Redesigning an antibody Fv against a FimD/PapC C-terminal domain protein

The starting design is an antibody Fv that rests its VH loops on the strands and adjoining loops of a FimD/PapC C-terminal domain-containing protein from Acinetobacter ursingii, while VL reaches toward a nearby helix. All structures and binding effects here are computed, and none has been measured.

Target sequence: MPLGAEVVDEQGNIIGMVGQSGQLYVRAENRQGRLKVQWGEQNDQQCYVAYHIDDEALKQPLIRFEQTCQMEQAK

Starting design: VH: QVQLQQSGAELARPGASVKLSCKASGYTYPFFVDNWVKQRTGQGLEWIGEIDPNRLSTYYNEKFKGKATLTADKSSSTAYMQLSSLTSEDSAVYFCTRIVYLFDDGVSQDVYWGQGTLVTVSA VL: QAVVTQESALTTSPGETVTLTCRSSTGAVTTGNYANWVQEKPDHLFTGLIGGTSNRMPGVPARFSGSLIGDKAALTITGAQTEDEAIYFCALHFGRPLVFGGGTKLTVL

In silico complex, binder last:
Amino acid sequence: MPLGAEVVDEQGNIIGMVGQSGQLYVRAENRQGRLKVQWGEQNDQQCYVAYHIDDEALKQPLIRFEQTCQMEQAK
Amino acid sequence: QVQLQQSGAELARPGASVKLSCKASGYTYPFFVDNWVKQRTGQGLEWIGEIDPNRLSTYYNEKFKGKATLTADKSSSTAYMQLSSLTSEDSAVYFCTRIVYLFDDGVSQDVYWGQGTLVTVSA
Amino acid sequence: QAVVTQESALTTSPGETVTLTCRSSTGAVTTGNYANWVQEKPDHLFTGLIGGTSNRMPGVPARFSGSLIGDKAALTITGAQTEDEAIYFCALHFGRPLVFGGGTKLTVL
């Protein structure tokens, strides 16, 4: 995932971006969800992250994910 | 750089409502949040709440729930705050601010301030 | 509710280094509090200086720097100038809520 890749929710809203060292920074509104990380429109320019967080994390202005982003064809 | 232009001063009677605006111009990143801040004469600064312009979702200071309503129009790059059921306690200067999240370290921000809007509530 | 505390007033002279501090009632200030520093000049002219602990806003003079010192956020002015006479507010995030300090009146004589 390149620095500055967009993170979008299931509705297509931009809700975060990829930072240094491949970390995802996200403003989440739900305890769980599926995120698309994208830096282009081709399949090798997208990957997915499923997340689960508690209410304390939802209070944060940004949530940092240190999870592996899954390529659709690699699953 | 981002510039925030707020609407003009408001003079209102007790019990009325006012709607303030904050128009953004200049280049910005796609990931930011707009906030509103109250400053009464001789008082500090109070945070009212935030609005996420991508989702149009809001988060309020408990003190201002029911008093302030935050909305936005993405097509015009304008954020709004409506103050309802006005009292003399609502007389203040109100600021919009924009927090732009920088991704280098996940903690750095650029924070822009509007020029403020004076609201005066008098009988 | 969290309380953010600043010095009420500080006096310095041109050319001196002065440090303003910002303390949280809930514990040590960390980068997770996203400390912001803003300058207020007459009449209600607010200028953002530092966002997220140490990030200097574009166009802010290099003499302004932000850091964490001990348990506090700090704004340091290295080589103060007479035009730096102003009120300085810090703000800390406690989750999404933002809490402002009472402001420090800096006098430069």

Numbering is sequential along each chain. Antibody residues are marked VH or VL, and unmarked residues belong to the target. At the centre of the site, Arg27 is surrounded by VH Phe31, Val33, Glu50 and Tyr101. Each candidate is built from the best design so far, called the template, and compared with it.

Q: VH Phe31 lies against Ile15, Gly16, Arg27 and Leu62. What does VH Phe31Trp do?

A: Predicted binding hardly changes, so the template stays. The larger ring also reaches Met17, Tyr25 and Val26, but these extra contacts bring no evident benefit.

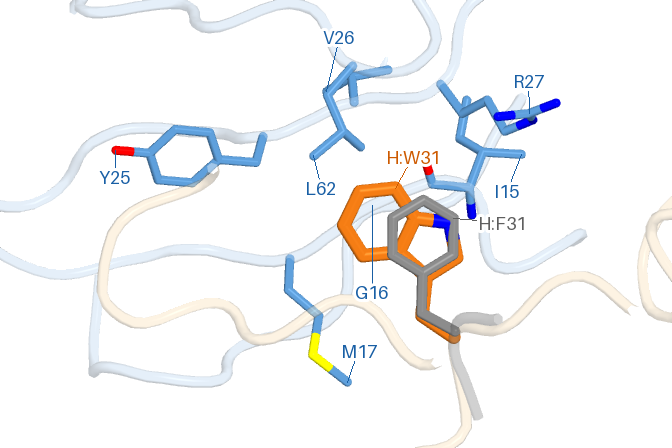
VH Phe31Trp beside Ile15, Met17 and Arg27, with the old side chain gray, the new one orange and target residues blue. Here and below, any dashes link polar atoms that lie close in one sampled model; the description keeps to bonds found in a majority of the models.

Q: VH Tyr101 hydrogen-bonds to Arg27 and touches Leu62, while VH Phe103 meets Met17. VL Arg96 hydrogen-bonds to the backbone at Ala28 and Leu58 through Gln60. What about VH Tyr101Gly and Phe103Pro with VL Arg96Lys?

A: This is expected to hurt badly. No reliable binding arrangement emerges, perhaps because aromatic packing and arginine's branched hydrogen bonding disappear together.

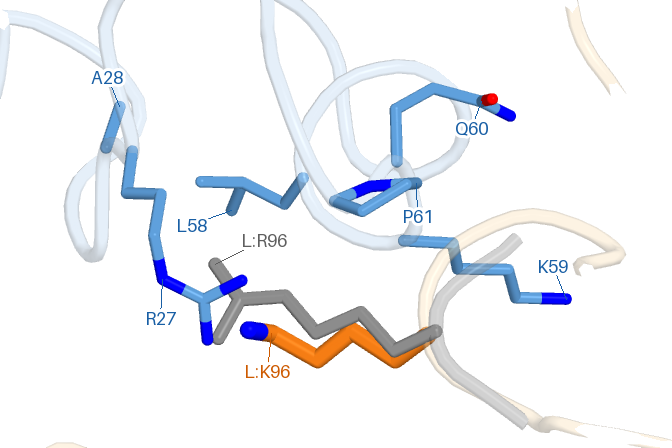
VL Arg96Lys overlaid on the template's pose, near Ala28, Leu58 and Gln60.

Q: VH Glu50 forms a salt bridge with Arg27, and VH Asp52 sits near the similarly charged Glu29. How do VH Glu50Asp and Asp52Asn fare?

A: The pair is expected to hurt, and the Fv's placement becomes uncertain. The shorter acid may reach Arg27 poorly, outweighing any relief from repulsion.

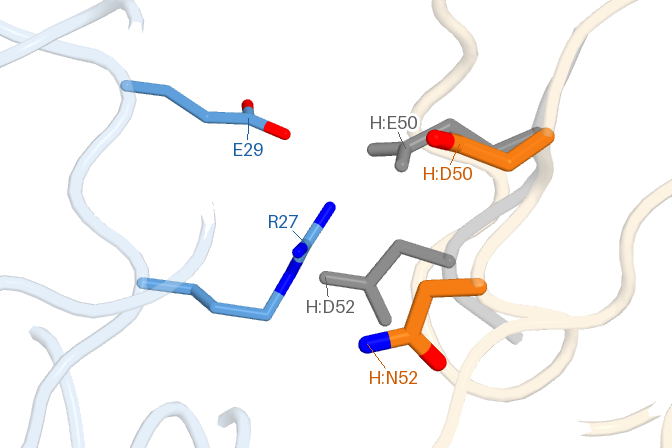
VH Glu50Asp and Asp52Asn overlaid on the template's pose, with Arg27 and Glu29.

Q: What if VH Phe31Tyr and Phe103Pro replace the rings beside Ile15 and Met17, respectively?

A: Little effect is expected, and neither is kept. The tyrosine adds contact with Ile14 and a hydrogen bond to Arg27, the proline touches Leu3, Gly4 and Met17, and VH Val33 leaves Arg27. A ring at VH 103 seems dispensable here.

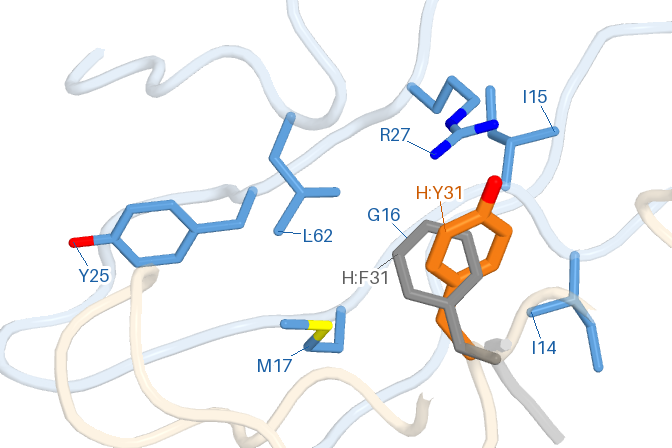
VH Phe31Tyr among Ile14, Ile15, Arg27 and Leu62.

Q: VH Asn54 only grazes Asn13 and Ile14, while VL Arg96 holds the target backbone close to positive Arg27. What follows from VH Asn54Leu with VL Arg96Asp?

A: Binding is expected to suffer, with no dependable placement. Aspartate removes the like-charge pairing, but its side chain cannot donate hydrogen bonds to backbone carbonyls, which may matter more. The leucine could also contribute.

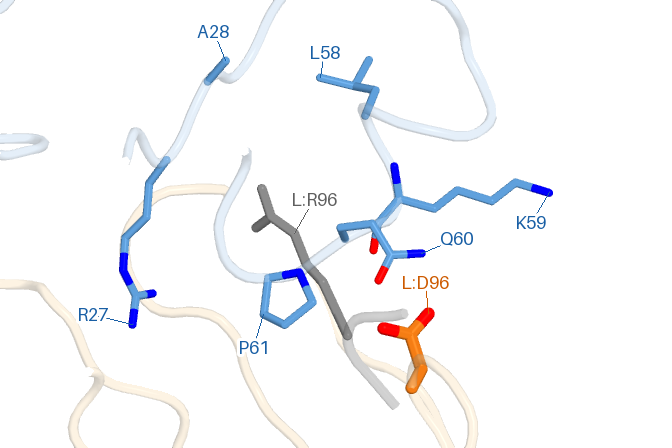
VL Arg96Asp near Arg27, Ala28 and Leu58.

Q: VH Arg55 forms a salt bridge with Glu29, bonds to the Arg27 backbone and lies along Asn13 and Ile15. What if VH Arg55Ser joins VH Tyr101Lys and VL Arg96Ser, which alter two more neighbours of Arg27?

A: Together they are expected to hurt severely, and the complex cannot be modelled with confidence. Losing both arginines' bonds while adding a positive charge near Arg27 is a plausible cause.

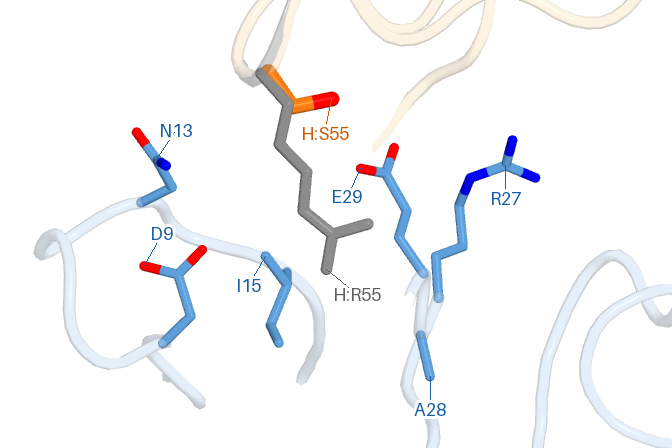
VH Arg55Ser overlaid on the template's pose, near Asn13, Ile15 and Glu29.

Q: How does VH Arg55Leu, replacing that partner of Glu29, do alone?

A: It is expected to hurt, leaving the binding geometry unresolved. Leucine offers nonpolar packing but no charge or side-chain hydrogen bonds, suggesting that arginine's polar tip matters.

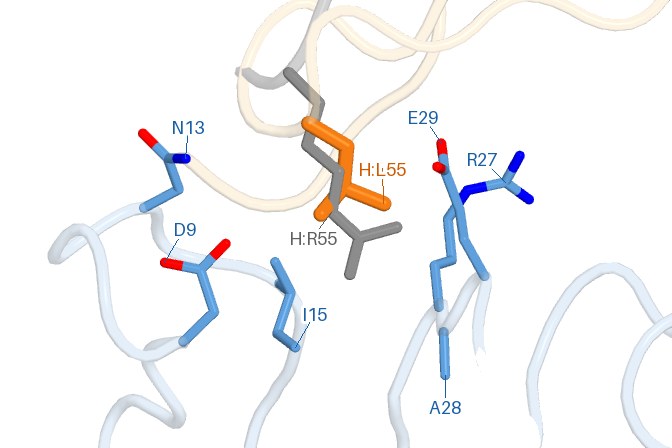
VH Arg55Leu with Asp9, Ile15 and Glu29.

Q: VL Gly95 skims Lys59, Gln60 and Pro61, next to the backbone bonds of VL Arg96, and VH Tyr101 meets Arg27 and Leu62. What about VH Tyr101Leu with VL Gly95Tyr and Arg96Asn?

A: A large loss is predicted, without a trustworthy structure. Crowding in the VL loop, or lost bonds on either chain, could be responsible.

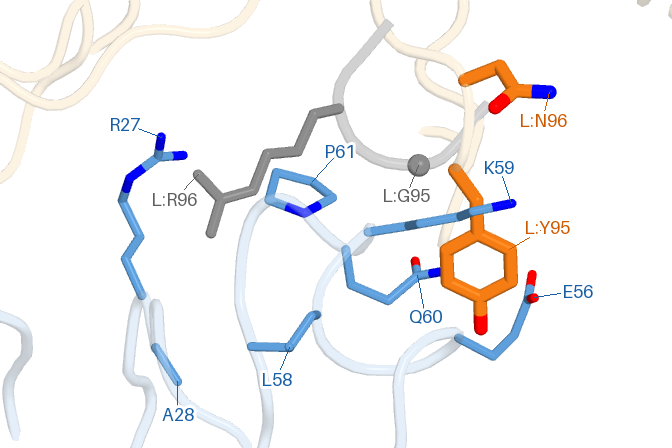
VL Gly95Tyr and Arg96Asn overlaid on the template's pose, beside Lys59, Gln60 and Pro61.

Q: VH Phe31 and Val33 both touch Arg27. What happens with VH Phe31Trp plus Val33Phe?

A: This candidate is expected to help and becomes the template. The tryptophan spreads across Ile14 through Met17, Tyr25, Val26 and Leu62, while the phenylalanine lies against Arg27. Some hydrogen bonds vanish, including the one from VH Tyr101 to Arg27. Since the tryptophan alone is neutral, the gain probably depends on VH Phe33, perhaps in concert with it. An aromatic face suits arginine's flat, charged group.

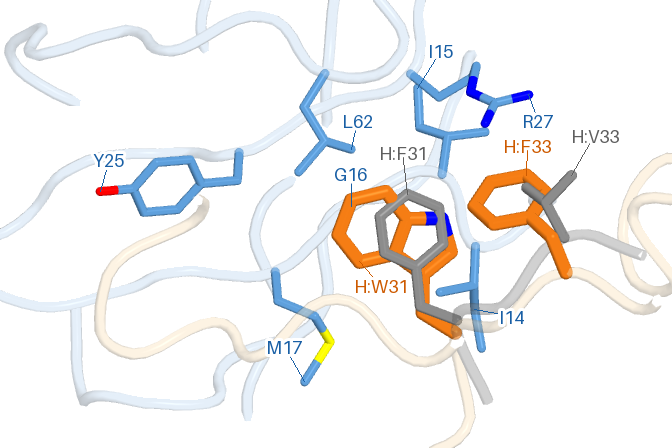
VH Phe31Trp and Val33Phe against Ile15, Met17, Tyr25 and Arg27.

Q: VH Tyr101 now just rests against Leu62. What does VH Tyr101Ile do?

A: It is expected to hurt greatly, and no convincing complex forms. The lone contact does not explain so large an effect, though a branched side chain may fill the ring's space poorly.

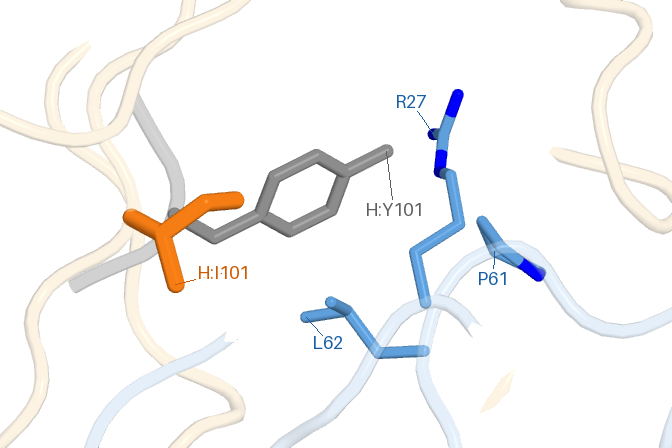
VH Tyr101Ile near Arg27, Pro61 and Leu62.

Q: VH Trp31 covers the Ile15 patch, VH Arg55 pairs with both Asp9 and Glu29, and VH Phe103 touches Leu3, Gly4 and Met17. How about VH Trp31Phe, Arg55Glu and Phe103Pro?

A: The combination is expected to hurt. The smaller residues cover less of the target and the glutamate faces Asp9 and Glu29, although VH Tyr29 gains bonds to the Gly4 and Ala5 backbone. Charge repulsion likely contributes.

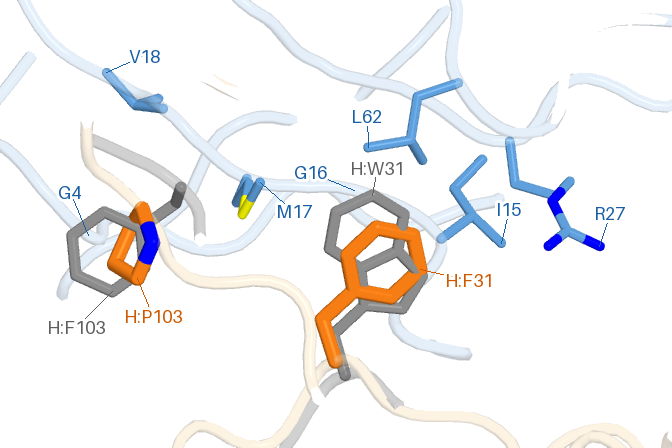
VH Trp31Phe and Phe103Pro with Gly4, Ile15, Met17 and Leu62.

Q: VH Thr28 has no lasting target contact, VH Pro30 touches Ile14, and the VH Asp105 backbone bonds to Tyr25. What comes of VH Thr28Ile, Pro30Lys and Asp105His?

A: They are expected to help, and all three enter the template. The lysine forms a salt bridge with Glu6, while the other two make no steady contact. VH Phe103 gains Tyr25 and Leu62, VH Trp31 releases Tyr25 and Val26, and the VH Asp104 backbone bonds to Gln20. Either the new charge pair or this repacking could explain the gain.

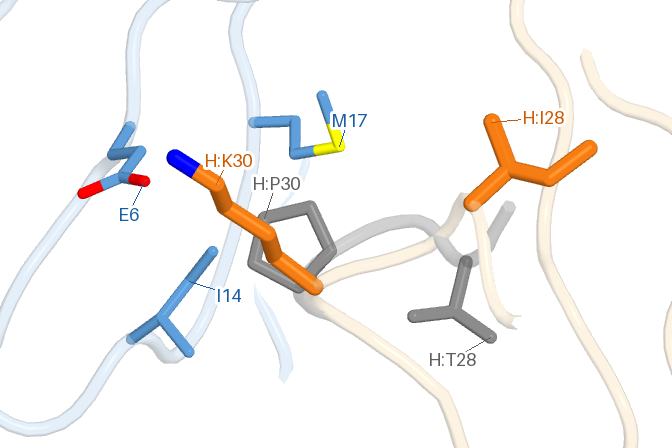
VH Pro30Lys and Thr28Ile with Glu6, Ile14 and Met17.

Q: VH Asp52 now only brushes Ile14. What is the effect of VH Asp52Phe?

A: It is expected to help substantially and is carried forward. The ring settles against Ile15 and Arg27, and VH Asn54 gains a hydrogen bond to the Ile14 backbone. Phenylalanine probably fills space that the acid leaves unused.

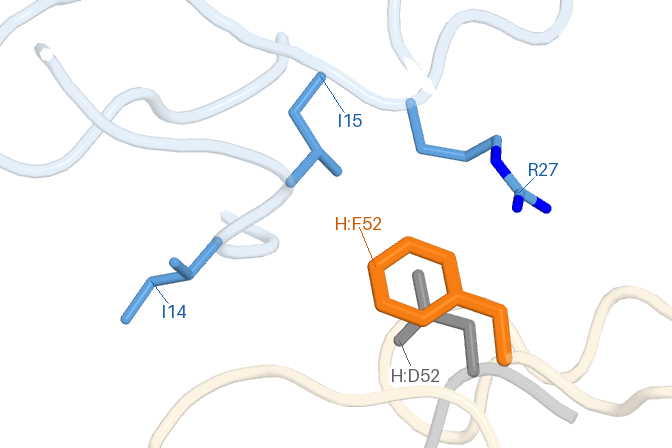
VH Asp52Phe beside Ile14, Ile15 and Arg27.

Q: VH Phe33 and VL Arg96 both lean on Arg27, and the VL arginine now pairs with Glu29 as well as bonding to backbone. What about VH Phe33Gln with VL Arg96Tyr?

A: Predicted binding falls sharply. The glutamine hydrogen-bonds to Arg27, and the tyrosine touches Arg27 and Lys59 through Pro61. These contacts apparently cannot replace the ring, salt bridge and backbone bonds given up.

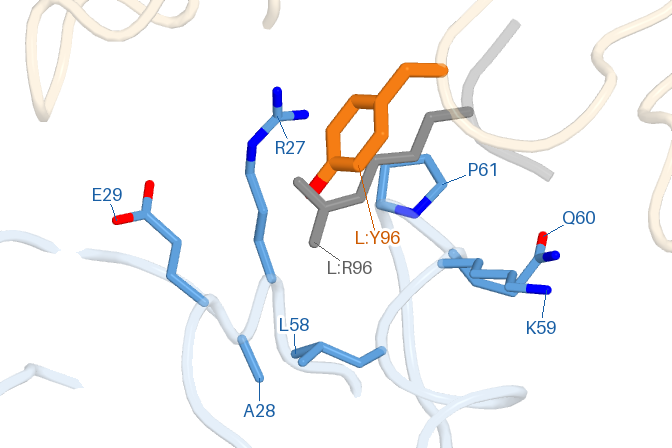
VL Arg96Tyr among Arg27, Glu29, Lys59 and Pro61.

Q: VH Phe52 sits against Ile15 and Arg27. How does VH Phe52Trp compare?

A: It is expected to hurt considerably. Tryptophan keeps both contacts and reaches Glu29, which loses its packing with VH Arg55 and its salt bridge with VL Arg96. The bigger ring seems to disrupt its neighbours.

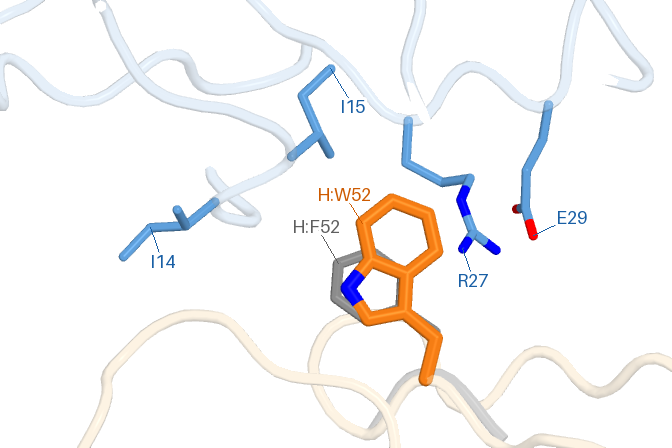
VH Phe52Trp with Ile15, Arg27 and Glu29.

The best design overall carries VH Thr28Ile, Pro30Lys, Phe31Trp, Val33Phe, Asp52Phe and Asp105His, with VL unchanged. It is predicted to bind far better than the start, through a confidently modelled interface.

Final design: VH: QVQLQQSGAELARPGASVKLSCKASGYIYKWFFDNWVKQRTGQGLEWIGEIFPNRLSTYYNEKFKGKATLTADKSSSTAYMQLSSLTSEDSAVYFCTRIVYLFDHGVSQDVYWGQGTLVTVSA VL: QAVVTQESALTTSPGETVTLTCRSSTGAVTTGNYANWVQEKPDHLFTGLIGGTSNRMPGVPARFSGSLIGDKAALTITGAQTEDEAIYFCALHFGRPLVFGGGTKLTVL

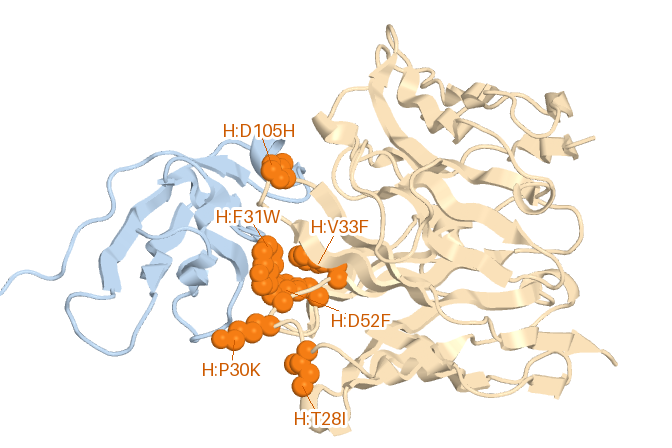
The whole final complex, with the target pale blue, the Fv pale orange and side chains that differ from the start as orange spheres.

For this target, the predictions favor enclosing Arg27 with phenylalanines at VH 33 and 52 and a glutamate at VH 50. They also favor tyrosine at VH 101 against Leu62, while several aromatic residues serve at VH 31 over Ile15 and Gly16.

Around that core, long positive side chains suit the target's acids: VH Arg55 by Asp9 and Glu29, VL Arg96 by Glu29 and the nearby backbone, and possibly VH Lys30 by Glu6. Single mutations argue against leucine at VH 55, isoleucine at VH 101 and the extra bulk of tryptophan at VH 52. Shortening VH Glu50 or replacing VL Arg96 also looks unfavorable, though that evidence comes only from combined mutations.